Designing an antibody Fv against the ribosomal silencing factor RsfS

A threonine on a target loop sat at the heart of this site, met by both chains of the starting antibody. The target was the ribosomal silencing factor RsfS from an unclassified Elusimicrobiota bacterium. All structures and binding effects here were computed, and none was measured.

The target sequence was: MENTTKKIAPITLAKEAARLFWGKKGKKIVVLNVHKLTTIADYIVIGTVESSVQMATVYDFIAAHFKQKGCFQIERQQTKVEQSPNWRIMDYGSVIVNIMTQPTREFYSLEKIWHKARKLTFR

The starting Fv, numbered sequentially along each chain, was: VH: QVQLVQSGAEVKKPGASVKVSCKASGYDFTDDFIHWVRQAPGQRPEWMGWISIGGIFIKYSQKFQDRVNLTRDTSASTVFMELINLRFEDTAIYYCIRDGLYLPWGQGTLVTVSS VL: EIVLTQSPLSLPVTLGQPASISCRSSQDLSDKSYRDRFNWFQQRPGQSPRRLIYKASDRDSGVPDRFSGSGSGTDFTLRISRVEAEDIGVYYCMQPLNGSFTFGQGTRLEIK

Computed backbone of the complex, before any changes:
Amino acid sequence: MENTTKKIAPITLAKEAARLFWGKKGKKIVVLNVHKLTTIADYIVIGTVESSVQMATVYDFIAAHFKQKGCFQIERQQTKVEQSPNWRIMDYGSVIVNIMTQPTREFYSLEKIWHKARKLTFR
Amino acid sequence: QVQLVQSGAEVKKPGASVKVSCKASGYDFTDDFIHWVRQAPGQRPEWMGWISIGGIFIKYSQKFQDRVNLTRDTSASTVFMELINLRFEDTAIYYCIRDGLYLPWGQGTLVTVSS
Amino acid sequence: EIVLTQSPLSLPVTLGQPASISCRSSQDLSDKSYRDRFNWFQQRPGQSPRRLIYKASDRDSGVPDRFSGSGSGTDFTLRISRVEAEDIGVYYCMQPLNGSFTFGQGTRLEIK
Repeated sequence: MENTTKKIAPITLAKEAARLFWGKKGKKIVVLNVHKLTTIADYIVIGTVESSVQMATVYDFIAAHFKQKGCFQIERQQTKVEQSPNWRIMDYGSVIVNIMTQPTREFYSLEKIWHKARKLTFR
Repeated sequence: QVQLVQSGAEVKKPGASVKVSCKASGYDFTDDFIHWVRQAPGQRPEWMGWISIGGIFIKYSQKFQDRVNLTRDTSASTVFMELINLRFEDTAIYYCIRDGLYLPWGQGTLVTVSS
Repeated sequence: EIVLTQSPLSLPVTLGQPASISCRSSQDLSDKSYRDRFNWFQQRPGQSPRRLIYKASDRDSGVPDRFSGSGSGTDFTLRISRVEAEDIGVYYCMQPLNGSFTFGQGTRLEIK
């Protein structure tokens, strides 16, 4: 059967990404419902890594998981600071995953931008 | 309420660049995202990109990514759109729009590219 | 990538008569996260676009009640119950998706 690629509901994608992040020992993982605050996405996932090796591990693990489910990142253009070695973004359209080192997370105060967002449980 | 005030009209020659400003006022906007769209005569509006005023998030449309540069002055609550290597087809009204539920538009900036 | 297709592209109408403008989406917008962001804009001659309808059906502040929006899924409609001279202009549907904005082609409302 040729299937259309199965669509994962945005909330499910966000929570699964958070669980995978947690499974690779990510710290301070949050899932934010931003649907009423911005047109940029419906959910923002933020988590902290402690090394470039852990960053690559988290990134590859999440990407491989969703690839097996037919979910692929959309091409993201020219997000210069977000492409630094201390911050990687996975843009699944309605869900954006932020993988950050702790100093970078504190410096940019990403949580302040969405402090009004409802946090979701993912475990 | 939120007001978006843009810089004045510009006349440019092909090959030049233009930088349009958009100042947000009303109350604290450090967490705001600003979109840029343009509308050529007789055409639908066309999205160019967005930038956050208080953050560092930037996204460009694929069409414009090689010629547009979005920047900000956070202390002045102002964002800038620079378009380089202007062509006659870049003649349009350029608008900034605050992201969110309400999507208020700036008043528009006419950029005319003429020899 | 989402495409919005409006019809008609030109709509001549007699003052005081109703008008109806359709917008069809290439993508199903039934999910609340998409429908909550569906908009209609009015652009009067020489002016910037003004939002009329948000959330597919909610009138923006200061919009006369003769304007109404309806629809879900792939089909959305803007209605004007009684057209007035000030309603002349171009009407656009618009859907944000993943931070970018997609506009319909526009419908030019003209007085016969």

That threonine was Thr39, hydrogen-bonded to heavy-chain Asp99 and, backbone to backbone, to light-chain Gly99. Light-chain Arg37 and heavy-chain Lys59 formed salt bridges with target Asp42 and Asp91, respectively, while nonpolar heavy-chain residues covered target Ile40, Trp87, Tyr108 and Trp114.

Round one introduced heavy-chain p.Ser52Ile and p.Ile58Leu with light-chain p.Asp31Glu, and predicted affinity increased over the start. In CDR-H2, Ile52 reached target Ile113 where serine had lacked a steady partner, and Leu58 firmed up a glancing contact with target Thr79. Light-chain Glu31 only brushed target Pro10, while heavy-chain His35 gained a hydrogen bond to target Thr39. Added nonpolar contact plausibly helped. This became the running best.

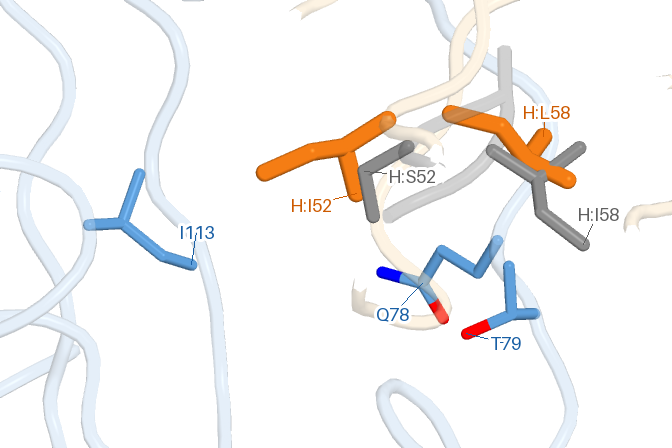
Heavy-chain p.Ile58Leu and p.Ser52Ile are shown near target Gln78, Thr79 and Ile113, with old side chains gray, new ones orange and target residues blue. Each close-up shows one of several predicted models, with close polar atoms joined by dashes; some don't hold up in repeat predictions, and the text doesn't count them.

Round two made heavy-chain p.Phe33Leu, p.Ile56Leu and p.Leu103Phe, and the design was predicted to bind better. Leu33 kept target Ile40 but released Trp114, which heavy-chain Ile52 took up in place of Ile113. Leu56 held target Trp87 and Tyr108 but left Val81. In CDR-H3, Phe103 rested against target Thr39, which leucine had scarcely reached. The set may have fitted more snugly, and all three mutations were carried forward.

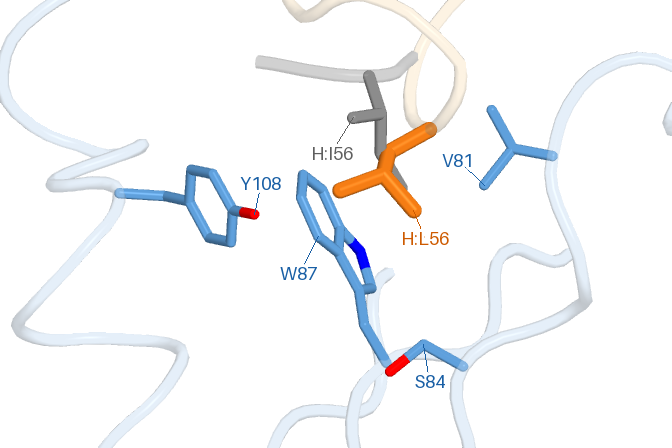
Heavy-chain p.Ile56Leu is shown near target Val81, Trp87 and Tyr108, with the old binder overlaid on the new pose.

With heavy-chain p.Trp50Phe and light-chain p.Arg37Gln and p.Phe101Leu in round three, predicted affinity decreased sharply. No reliable pose emerged. Previously, Trp50 had covered target Ile40, Phe101 had grazed target Thr39, and Arg37 had paired with target Asp42. Neutral glutamine could not supply that salt bridge, one possible cause.

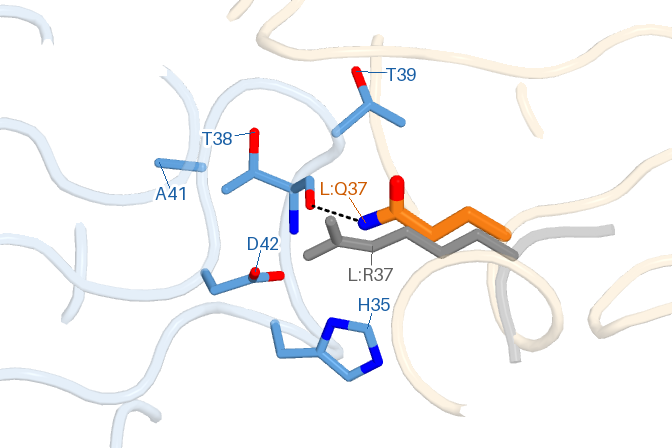
Light-chain p.Arg37Gln is shown with target His35, Ala41 and Asp42.

Round four, heavy-chain p.Asp99Glu and p.Phe103Leu with light-chain p.Pro96Arg, was predicted to bind far worse than the running best. All three original residues had lain against target Thr39. The complex could not be placed confidently, so crowding by the longer glutamate and arginine remained a guess.

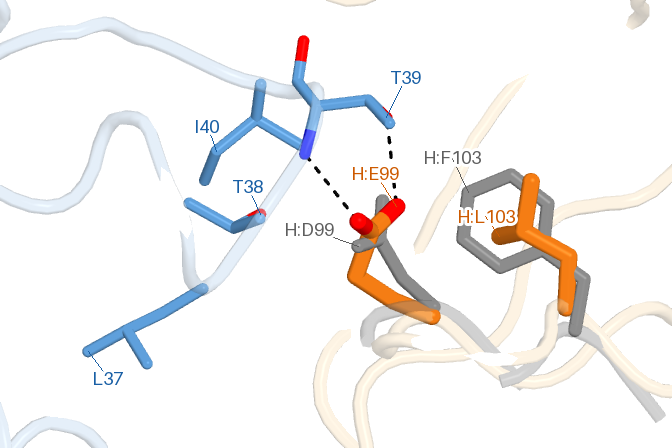
Heavy-chain p.Asp99Glu and p.Phe103Leu appear beside target Thr38 and Thr39.

Round five combined heavy-chain p.Phe57Leu and p.Leu101Ser with light-chain p.Gly99Ile, and predicted affinity decreased greatly. The new pose was uncertain. Phe57 had spanned target Trp87, Ile89, Ile96, Leu110 and Trp114, whereas Leu101 had made no lasting contact. Leucine perhaps covered less of that patch, and isoleucine may have obstructed glycine's close backbone approach to target Thr39.

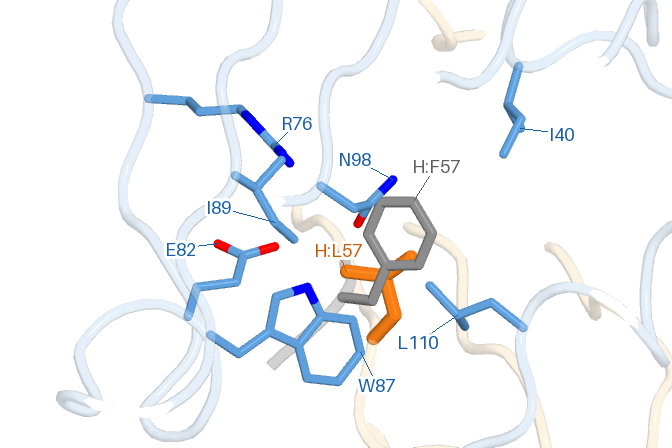
Heavy-chain p.Phe57Leu is drawn among target Trp87, Ile89 and Leu110.

In round six, heavy-chain p.His35Leu and p.Asp99Tyr with light-chain p.Gly99Ile brought a large decrease in predicted affinity. Each replaced residue had hydrogen-bonded to target Thr39. There was no trustworthy structure to inspect, but bulky, less polar replacements probably disrupted that network.

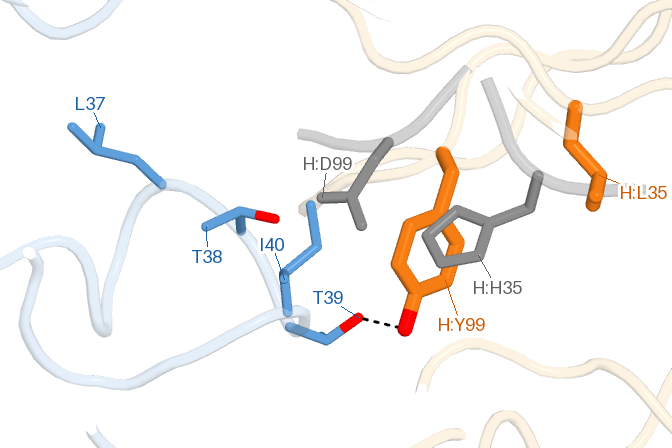
Heavy-chain p.Asp99Tyr and p.His35Leu are shown by target Thr38, Thr39 and Ile40.

Round seven tried heavy-chain p.Phe57Tyr and p.Lys59Gln with light-chain p.Arg37Leu, and was predicted to bind much worse. The pose shifted, and the neutral Gln59 and Leu37 gave up the salt bridges to target Asp91 and Asp42. Tyr57 retained only target Ile89 and Ile96. Lost charge pairing and thinner packing could both have contributed.

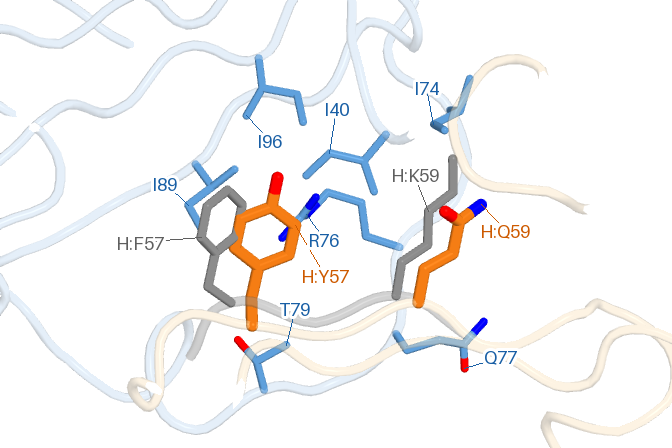
Heavy-chain p.Phe57Tyr and p.Lys59Gln appear with target Gln77, Ile89 and Ile96.

Heavy-chain p.Asp31Ala and p.Ile52Thr joined light-chain p.Arg37Leu in round eight, and predicted affinity decreased steeply. Leu37 lost arginine's hold on target Ala41 and Asp42, a likely cost. Thr52 traded target Trp114 for Ile113, Ala31 dropped a faint contact with that isoleucine, and heavy-chain Leu56 slipped off target Trp87.

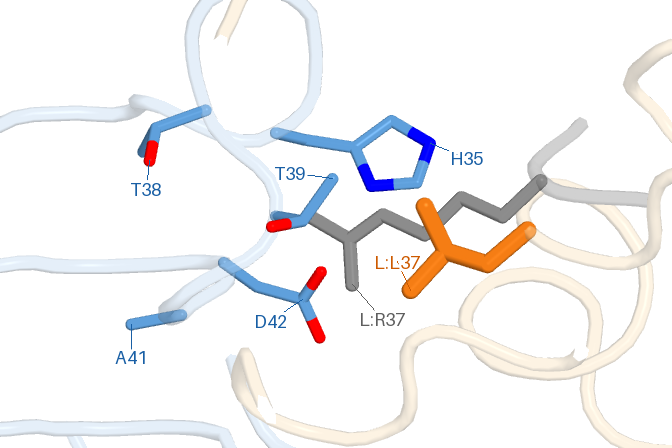
Light-chain p.Arg37Leu is drawn near target Thr39, Ala41 and Asp42.

Round nine paired heavy-chain p.Leu58Pro with light-chain p.Ser33Ile and p.Gly99Arg, giving a design predicted to bind far worse. Its placement was unresolved. Isoleucine lacked the hydroxyl with which Ser33 could bond to target Asp42, and arginine may have crowded target Thr39. Leu58 had merely skimmed target Gln77, though proline might have distorted CDR-H2.

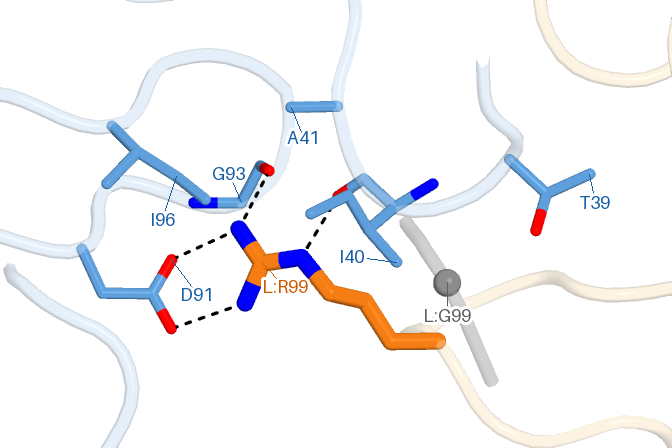
Light-chain p.Gly99Arg is shown among target Thr39, Ile40 and Asp91.

Round ten brought heavy-chain p.Ile52Tyr, p.Ile53Trp and p.Lys59Tyr, and predicted affinity decreased substantially. Tyr52 stayed on target Trp114, and Trp53 left target Tyr108 to spread over Trp87, Leu110, Ile113 and Trp114. However, heavy-chain Phe57 lost target Trp87 and Leu110, suggesting that the rings competed for one surface. Tyr59 leaned on target Arg76 in place of the salt bridge to Asp91.

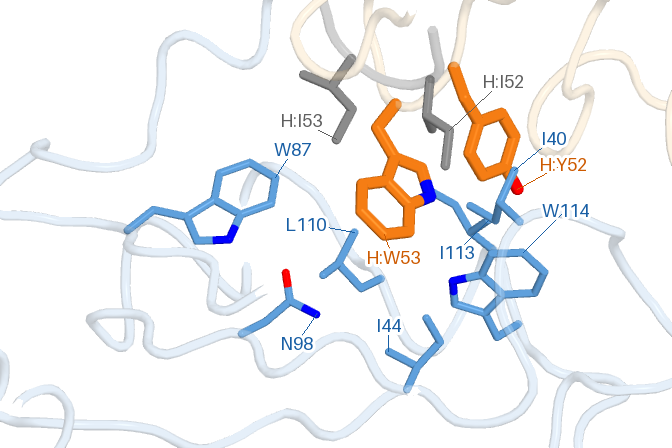
Heavy-chain p.Ile53Trp and p.Ile52Tyr appear with target Trp87, Leu110, Ile113 and Trp114.

Round eleven combined heavy-chain p.Ile53Leu and p.Gly54Asn with light-chain p.Ser33Arg, and predicted affinity increased over the running best, still the design from round two. In CDR-L1, Arg33 replaced serine's hydrogen bond to target Asp42 with a salt bridge and also lay against target Pro10. Leu53 kept target Trp87 and Tyr108, and Asn54, like glycine, had no steady partner. Heavy-chain Ile52 regained target Ile113. The new charge pair was a plausible reason, though never isolated. This became the running best.

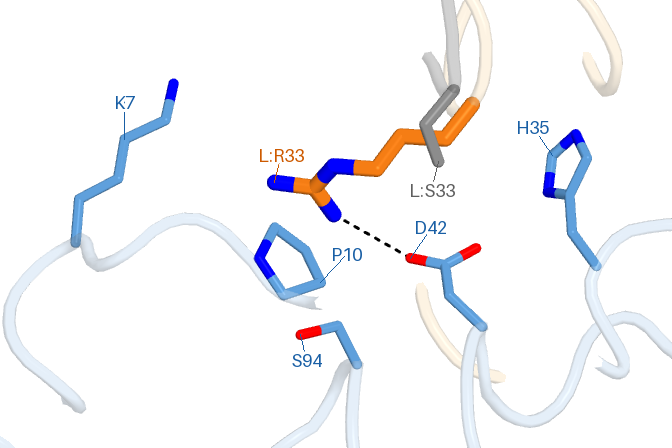
Light-chain p.Ser33Arg is shown beside target Pro10 and Asp42.

Carrying heavy-chain p.His35Asn, p.Phe57Trp and p.Asp99Ser, the design in round twelve was predicted to bind much worse. Trp57 covered a wider patch, now including target Ile40 and Val81, but heavy-chain Lys59 lost target Asp91. Ser99 gave up the hydrogen bonds to target Thr38 and Thr39, and Asn35 lost a faint touch on the latter. Extra packing apparently could not offset those polar losses.

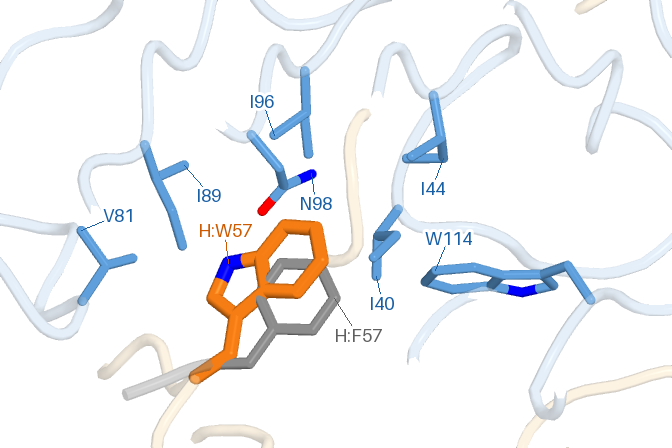
Heavy-chain p.Phe57Trp is drawn among target Ile40, Val81, Ile89 and Trp114.

Round thirteen made heavy-chain p.Leu33Val, p.Ile52Gln and p.Asp99Ile, and predicted affinity decreased sharply. Without a dependable pose, only the old contacts offered clues. Isoleucine could not reproduce aspartate's side-chain bonds to the target threonines, valine may have fallen short of target Ile40, and polar glutamine seemed ill suited to target Ile113 and Trp114.

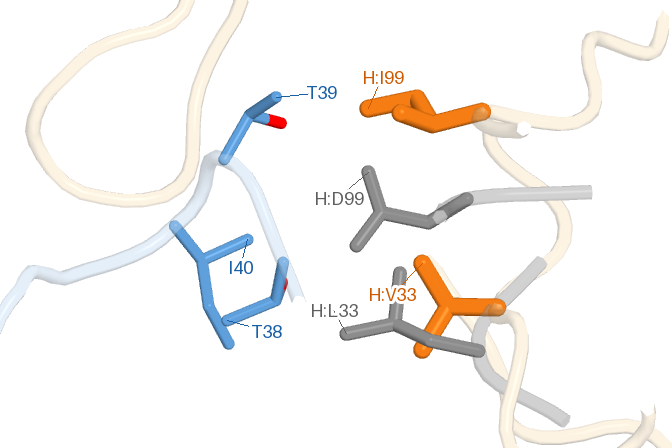
Heavy-chain p.Asp99Ile and p.Leu33Val appear by target Thr38, Thr39 and Ile40.

In round fourteen, heavy-chain p.Gly100Ser and p.Phe103Met with light-chain p.Asn98Asp gave a design predicted to bind worse. Asp98 kept asparagine's contact with target Gly93 but put a negative charge near target Asp42, probably causing repulsion. Met103 only grazed target Thr39, where the ring had packed, and Ser100 lost a marginal contact with target Leu37.

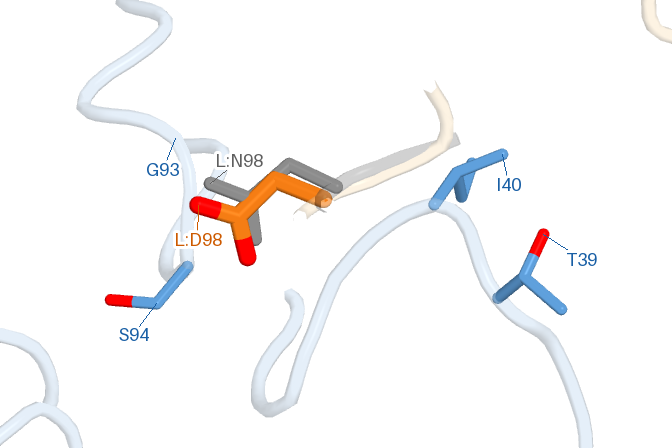
Light-chain p.Asn98Asp is shown near target Gly93 and Ser94.

Round fifteen introduced heavy-chain p.Leu33Ala with light-chain p.Arg37Lys and p.Gly99Ser, and predicted affinity decreased greatly. Lys37 still bonded to the backbone of target His35 and Thr38 but lost Ala41 and the Asp42 salt bridge, suggesting that arginine's broad, forked tip mattered beyond its charge. Ser99 touched target Ile40 but lost the backbone bond to Thr39, and the short Ala33 hardly reached target Ile40.

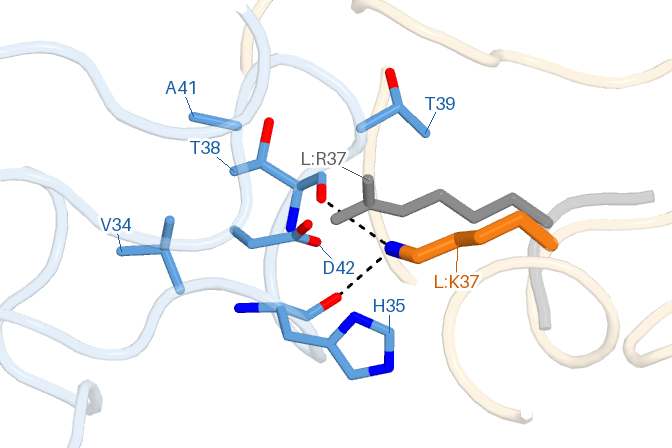
Light-chain p.Arg37Lys is drawn with target His35, Thr38, Ala41 and Asp42.

Round sixteen, heavy-chain p.Ile52Met and p.Phe103Ser with light-chain p.Asn98Tyr, was predicted to bind far worse. Met52 kept target Ile113 but lost Trp114, and both Ser103 and light-chain Arg37 came away from target Thr39. Tyr98 added target Ser94, and the heavy chain made new contacts with target Gln77 and Thr39, but these seemingly did not compensate.

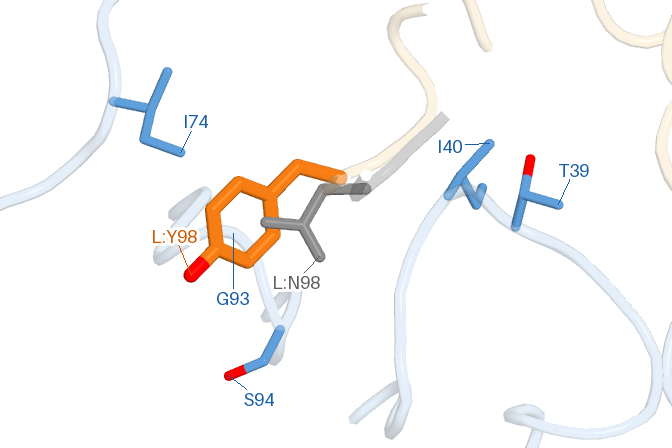
Light-chain p.Asn98Tyr appears beside target Gly93 and Ser94.

The overall best came from round eleven and was predicted to bind far better than the start, with a confidently modelled interface. It carried heavy-chain p.Phe33Leu, p.Ser52Ile, p.Ile53Leu, p.Gly54Asn, p.Ile56Leu, p.Ile58Leu and p.Leu103Phe, plus light-chain p.Asp31Glu and p.Ser33Arg.

Its sequence was: VH: QVQLVQSGAEVKKPGASVKVSCKASGYDFTDDLIHWVRQAPGQRPEWMGWIILNGLFLKYSQKFQDRVNLTRDTSASTVFMELINLRFEDTAIYYCIRDGLYFPWGQGTLVTVSS VL: EIVLTQSPLSLPVTLGQPASISCRSSQDLSEKRYRDRFNWFQQRPGQSPRRLIYKASDRDSGVPDRFSGSGSGTDFTLRISRVEAEDIGVYYCMQPLNGSFTFGQGTRLEIK

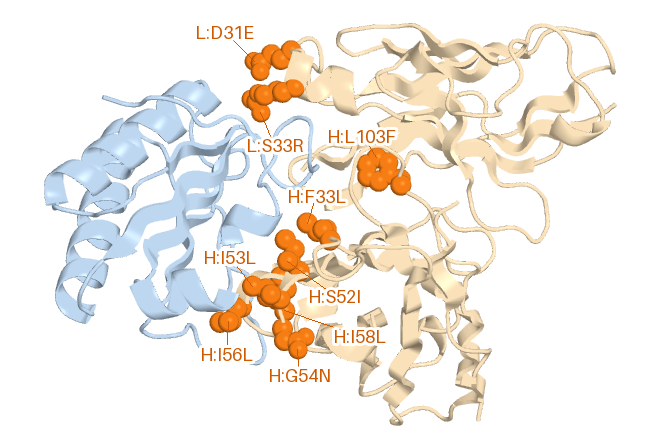
The whole final complex is shown with the target pale blue, the binder pale orange and side chains that differ from the start as orange spheres.

Because mutations always came together, the lessons for single positions remained inferences. Around target Thr39, the predictions favored heavy-chain Asp99 for hydrogen bonding, heavy-chain Phe103 and light-chain Pro96 for packing, and light-chain Gly99 for a close backbone approach. They favored positive partners for the target's aspartates: light-chain Arg33 and Arg37 at Asp42, and heavy-chain Lys59 at Asp91. Over the nonpolar patch around target Ile40, Trp87 and Trp114, they favored heavy-chain Trp50 and Phe57 among medium aliphatic side chains at heavy-chain positions 33, 52, 53 and 56. They disfavored designs that crowded CDR-H2 with larger rings, removed salt bridges, set an acid beside target Asp42, or replaced the aspartate or glycine holding target Thr39.